User: What is the target, and where does the binder sit?

Model: It is a DUF3310 domain-containing protein, or one domain of it. An 84-residue minibinder lays its second and third helices across a mostly helical site with both nonpolar and charged patches. Nothing here rests on binding measurements: all structures and outcomes are predicted.

User: Here is the target sequence: MPQPKVDMVNHPPHYSNPNKKLETIDKIEDSVQFAPDPILGGLQWQVLKYLDRIWLKGNPKQDAEKALWYLKRLIAKLD

And the starting binder: QNKLKKLGFKIFKYLFKKAKSYIRKFKNPKIRKEFYELVQETFDDYIEDFENEEDKDDEEKLKDIEEDMEDFVKFLKNAVKRAQ

Computed backbone of the complex, before any changes:
């Protein structure tokens, strides 16, 4: 479904969540900066990216499974 | 079709090279090795995700793949700065 006229005027984002996600990539960066090493940050980044877009790309089960795959790797590195 | 495939190959090659240039700035060789692997997996995942998209034409898919790769390259740049 196309977004309403407001989306076209203000911020026509590719994967918008109009309530909270105007700066999705910047918000992910705000979270991952606290990772204790950069690889953990990279794994966290992928988890957050796939979950952030889970309802926007038309294949939510696949996106959830990819997020889970990166999360399992993150957990393994915390052990 | 042929023109779009050539453009996609150029964009992929450029962004992958740019990602590796940031990874080389990490001083820890274990981190460099793990990031080379993560970048490879990440870019392959993004290509696979959009190749399976049936509702978009090839030009739109290429644009989405480029944006996702650029976003991860930006993460790498920031991760290197934090480690400096």
């Amino acid at each position: 479904m196309p977004q309403p006229k407001v989306d076209m005027v203000n911020h026509p984002p590719h994967y918008s969540n109009p309530n909270k996600k105007l700066e999705t990539i910047d918000k992910i960066e705000d979270s991952v900066q606290f990772a204790p090493d950069p690889i953990l940050g990279g794994l966290q980044w992928q988890v957050l990216k796939y979950l952030d877009r889970i309802w926007l790309k038309g294949n939510p089960k696949q996106d959830a499974e990819k997020a889970l795959w990166y999360l399992k790797r993150l957990i393994a590195k915390l052990d | 079709q042929n023109k779009l495939k050539k453009l996609g190959f150029k964009i992929f090659k450029y962004l992958f090279k740019k990602a590796k240039s940031y990874i080389r700035k990490f001083k820890n060789p274990k981190i460099r090795k793990e990031f080379y692997e993560l970048v490879q997996e990440t870019f392959d995942d993004y290509i696979e995700d959009f190749e399976n998209e049936e509702d978009k034409d090839d030009e739109e898919k290429l644009k989405d793949i480029e944006e996702d790769m650029e976003d991860f390259v930006k993460f790498l740049k920031n991760a290197v700065k934090r480690a400096q």

Each variant is built on the best design so far, the baseline. With the binder substitutions E41V and D45P, does it still hold onto the target as well?

Model: No, it is predicted to hold on far less well. In the second helix, Val41 still touches target Trp69 but loses glutamate's salt bridge to Arg73. Pro45 gives up hydrogen bonds to target Lys66 and Tyr70, and proline may distort the helix. Either substitution could be responsible, and neither is kept.

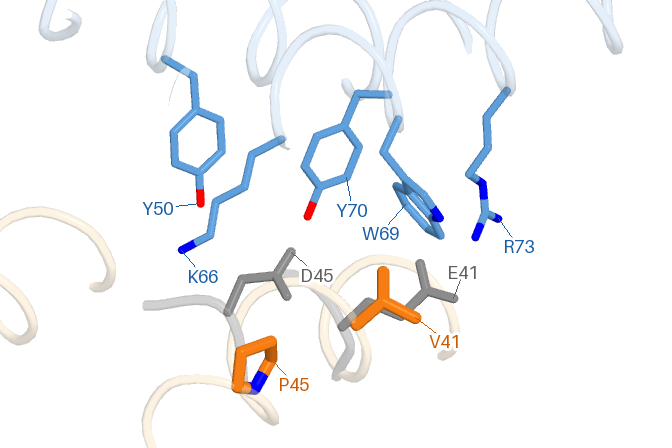
E41V and D45P near target Lys66, Trp69, Tyr70 and Arg73, with old side chains gray, new ones orange and target residues blue. Throughout, dashed lines are the polar contacts of just the one model drawn; the text follows the consensus of the predictions, so the two can differ.

User: Is binding lower or higher after D45N?

Model: Higher, by prediction, so this becomes the baseline. Asn45 keeps aspartate's hydrogen bonds with target Lys66 and Tyr70 and also rests against Lys66. Shedding a negative charge beside the binder's acidic Glu48 and Asp49 may be what helps.

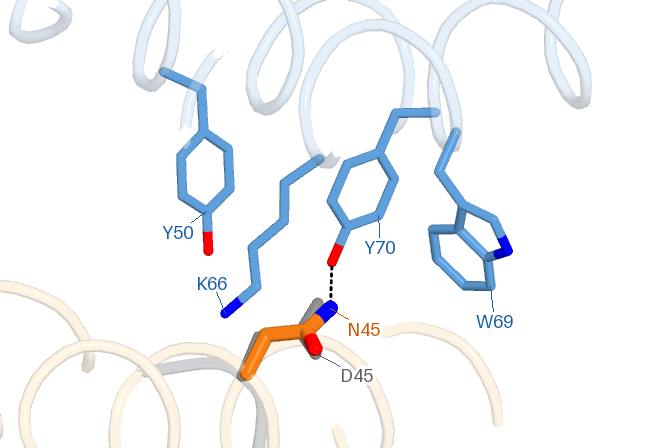
D45N with target Tyr50, Lys66, Trp69 and Tyr70.

User: Would D49V bind better or worse than the baseline?

Model: Far worse, the prediction says, so Asp49 stays. One turn along from Asn45, it hydrogen-bonds to target Tyr50 and forms salt bridges with Arg53 and Lys66. Valine makes no lasting contact. Those polar links apparently outweigh any repulsion from nearby target Asp63.

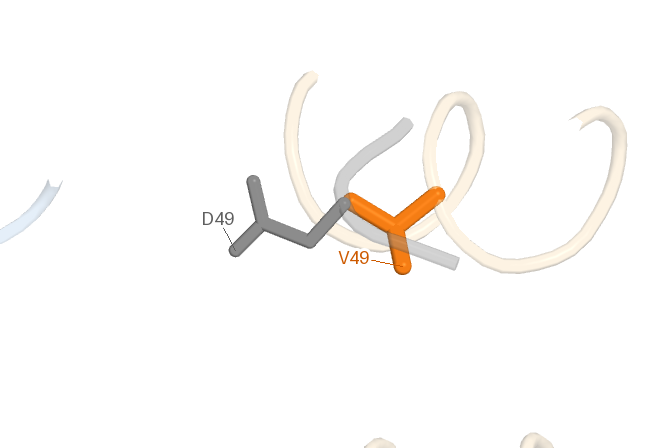
D49V, with the old binder overlaid on the new pose.

User: After E54K, does binding go down?

Model: No, computed binding stays level, and the baseline stands. Neither glutamate nor lysine at this loop position steadily touches the target, which probably explains why reversing the charge matters little.

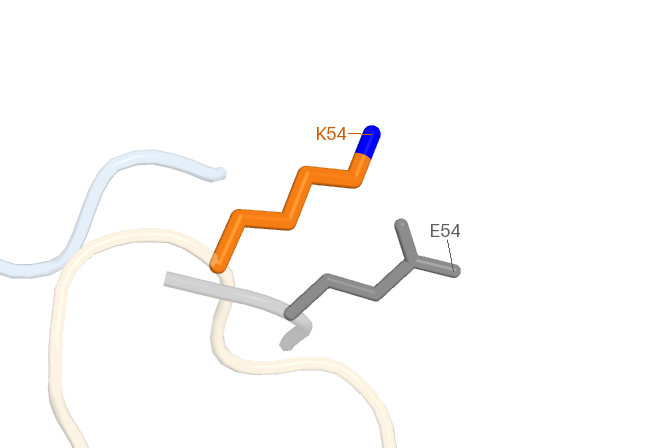
E54K, with no target residue close enough to draw.

User: Might A79G be expected to bind more poorly?

Model: No, binding should be similar. Ala79, in the third helix, only grazes target Pro38, so glycine seems to give up little. Alanine stays.

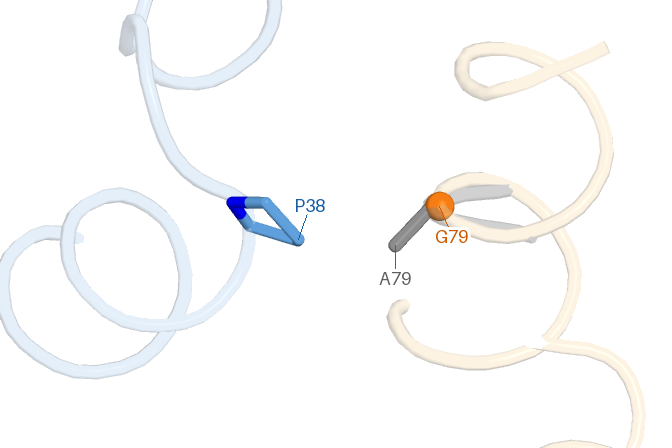
A79G beside target Pro38.

User: Does E34N hold on as well as the baseline?

Model: Yes, about as well in the prediction, though it is not adopted. Asn34, in the second helix, still leans on target Ile39 but loses glutamate's salt bridge to Lys77, suggesting that this charge pair is dispensable.

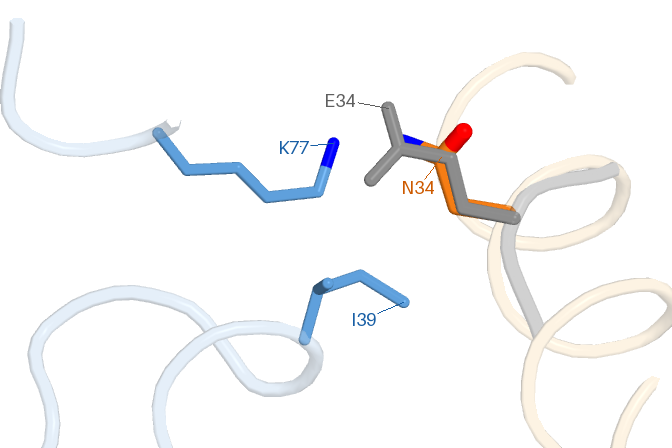
E34N with target Ile39 and Lys77.

User: Is binding lower or higher after R82H?

Model: Neither; it is predicted to be essentially the same. Near the binder's C-terminus, Arg82 pairs with target Glu29 and touches Gln33, while the shorter histidine holds neither. These peripheral contacts seem to add little. The baseline is unchanged.

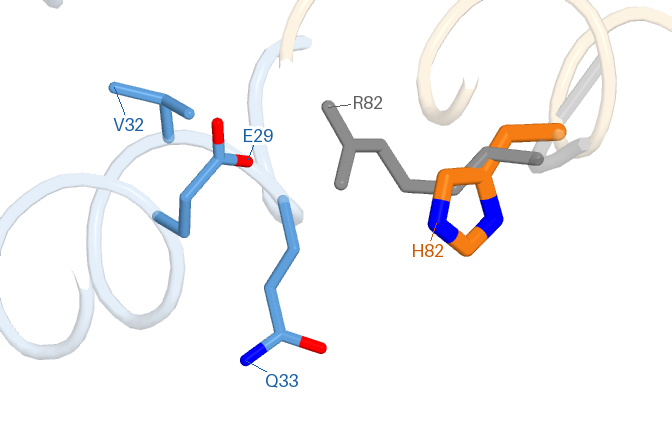
R82H with target Glu29, Val32 and Gln33.

User: Would F35V with N78R bind better or worse?

Model: About the same, as modelled, so neither carries forward. In the second helix, Val35 meets target Pro38 and Ile39 as phenylalanine does. In the third, Arg78 turns a glancing contact with target Glu29 into a salt bridge. Both may be neutral, or their effects may cancel.

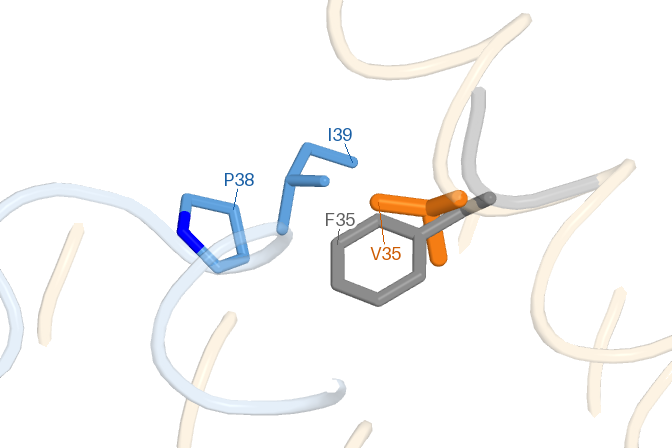
F35V with target Pro38 and Ile39.

User: Does binding go down after L38F with E67L?

Model: Yes, predicted binding goes down, and both are discarded. The binder's Leu38 sits against target Gly42 and Tyr70; phenylalanine also reaches Leu43 and Gln46. In the third helix, Leu67 loses glutamate's salt bridge to target Lys21. Crowding by the ring or the lost charge pair could be the cause.

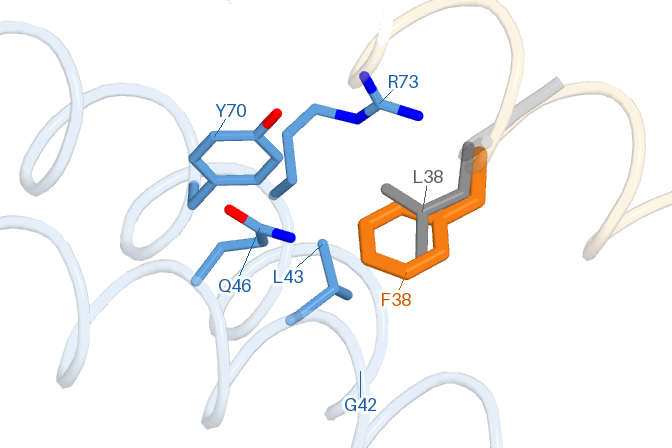
L38F among target Gly42, Leu43, Gln46, Tyr70 and Arg73.

User: Might E34D bind more poorly?

Model: No, similar binding is expected. The shorter acid keeps both the contact with target Ile39 and the salt bridge to Lys77. As with asparagine, the position looks tolerant, and Glu34 remains.

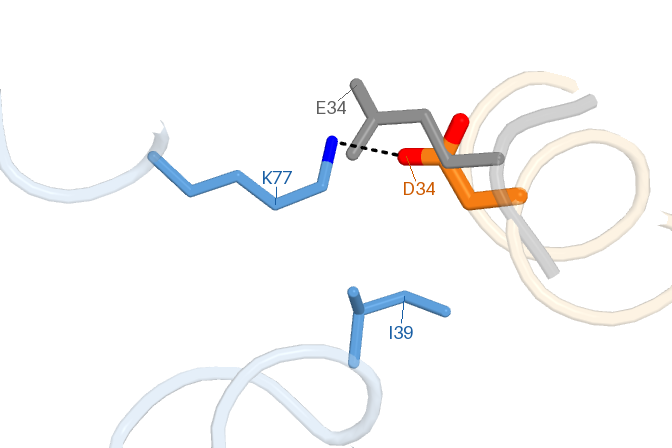
E34D with target Ile39 and Lys77.

User: Does N45L hold on as well as before?

Model: Yes, it is computed to hold about as well. Leucine trades asparagine's hydrogen bonds for nonpolar contact with target Tyr70. Those bonds therefore seem replaceable, which fits the idea that D45N helps by removing charge. Asn45 stays.

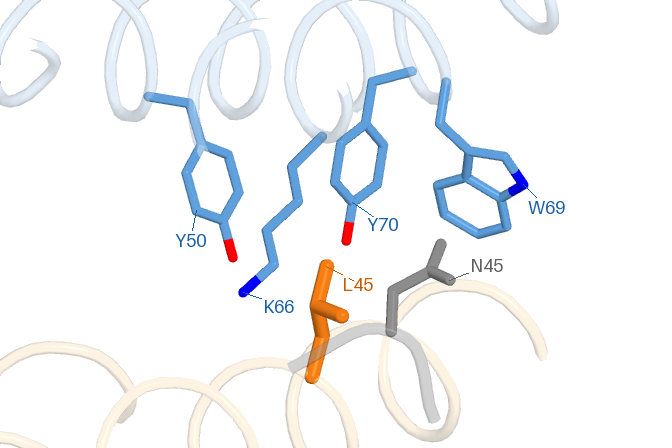
N45L with target Tyr50, Lys66, Trp69 and Tyr70.

User: Is binding lower or higher after F35I?

Model: Essentially the same in the prediction, leaving the baseline as it is. Isoleucine still covers target Pro38 and Ile39, so this nonpolar patch does not appear to need an aromatic ring at binder position 35.

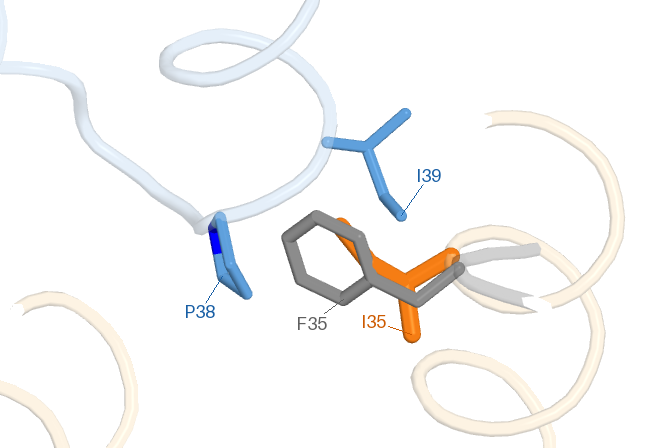
F35I with target Pro38 and Ile39.

User: Would F26V with N45F bind better or worse?

Model: Far worse, by prediction, and neither is retained. The binder's Phe26, in a loop, rests on target Pro38, a contact valine loses. Phe45 lies against target Trp69 and Tyr70 without asparagine's hydrogen bonds. The binder also shifts, and its Ile31 and Phe35 leave target Ile39. The lost loop contact, the bulky new ring or both may be responsible.

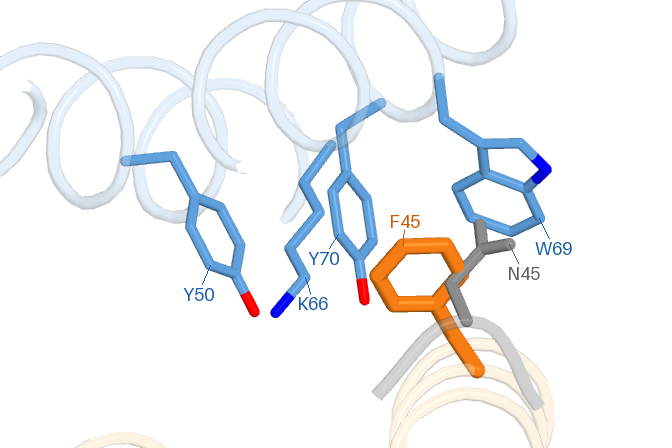
N45F with target Tyr50, Lys66, Trp69 and Tyr70.

User: After F26L with A79S, does binding go down?

Model: Yes, modelled binding falls sharply, so the baseline holds. Leu26 loses the contact with target Pro38, while Ser79 brushes that proline much as alanine does. Both variants lacking Phe26 fare much worse, which points to its ring, though it is never replaced alone.

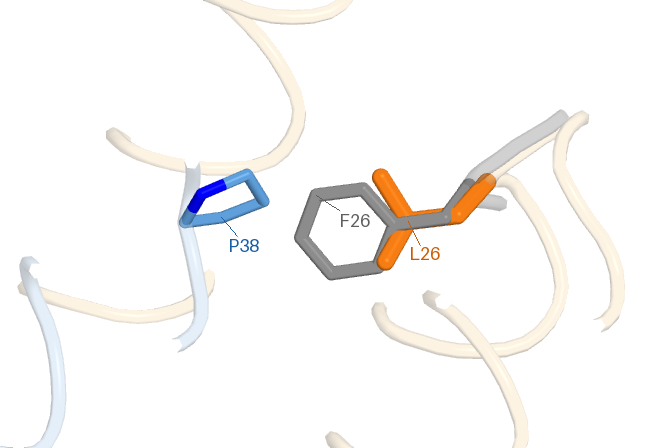
F26L beside target Pro38.

User: Might F35M with F75Y bind more poorly?

Model: No, it should bind better, and it becomes the baseline. Met35 keeps the contacts with target Pro38 and Ile39. In the third helix, Tyr75 lies against target Val32, Gly41, Gly42 and Trp45 as phenylalanine does, and its hydroxyl adds hydrogen bonds to the backbone of Pro38 and Gly42. These are a plausible source of the gain, but neither substitution is tested separately.

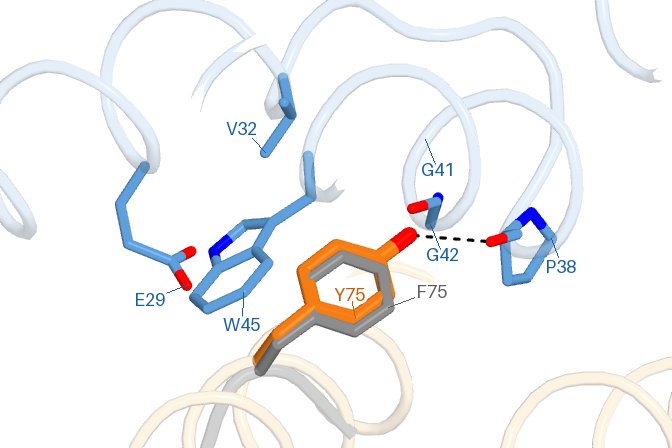
F75Y with target Glu29, Val32, Pro38, Gly41, Gly42 and Trp45.

User: Does N52T with E54K hold on as well as that baseline?

Model: Yes, about as well by prediction, so neither is added. In the binder's loop, Thr52 gains a hydrogen bond to target Gln62 where asparagine has no stable contact, and Lys54 again stays clear of the target. The new bond brings no evident benefit.

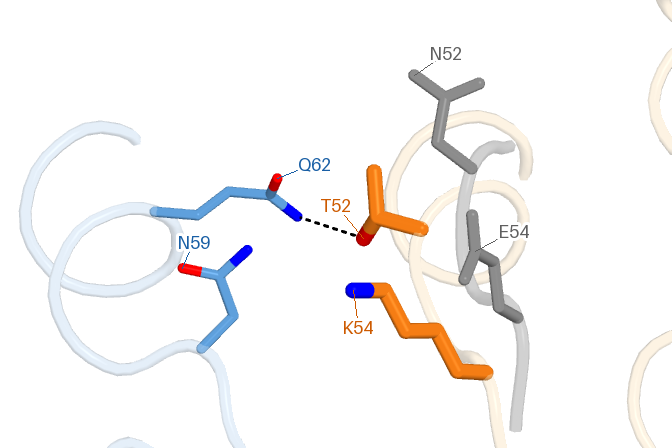
N52T and E54K near target Asn59 and Gln62.

User: Which design is best overall?

Model: The one carrying F35M, D45N and F75Y, which is predicted to bind far better than the start, with a confidently modelled interface.

Its sequence is: QNKLKKLGFKIFKYLFKKAKSYIRKFKNPKIRKEMYELVQETFDNYIEDFENEEDKDDEEKLKDIEEDMEDFVKYLKNAVKRAQ

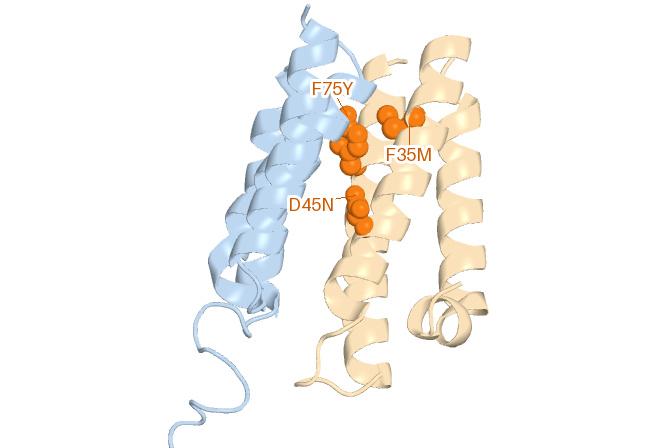
The final complex, with the target pale blue, the binder pale orange and side chains that differ from the start as orange spheres.

User: What does this target want from a binder?

Model: The predictions favor nonpolar cover for the target's Pro38 and Ile39: probably phenylalanine at binder position 26, with a freer choice of hydrophobic side chain at 35. They favor an aromatic ring at 75 against target Gly41, Gly42 and Trp45, with tyrosine, alongside Met35, doing best. Binder Phe72 and Asp68 also sit in the interface, against target Trp45 and Lys49 respectively, but are untested.

Further along the site, they favor aspartate at binder position 49, facing target Tyr50, Arg53 and Lys66, and an uncharged, medium-sized residue such as asparagine or leucine at 45. Positions 34, 54 and 82 look tolerant.

The clearest thing to avoid is replacing Asp49 with a nonpolar residue like valine. On the weaker evidence of paired substitutions, the predictions also argue against shrinking Phe26, putting proline or phenylalanine at 45, enlarging Leu38, and swapping Glu41 or Glu67 for nonpolar side chains.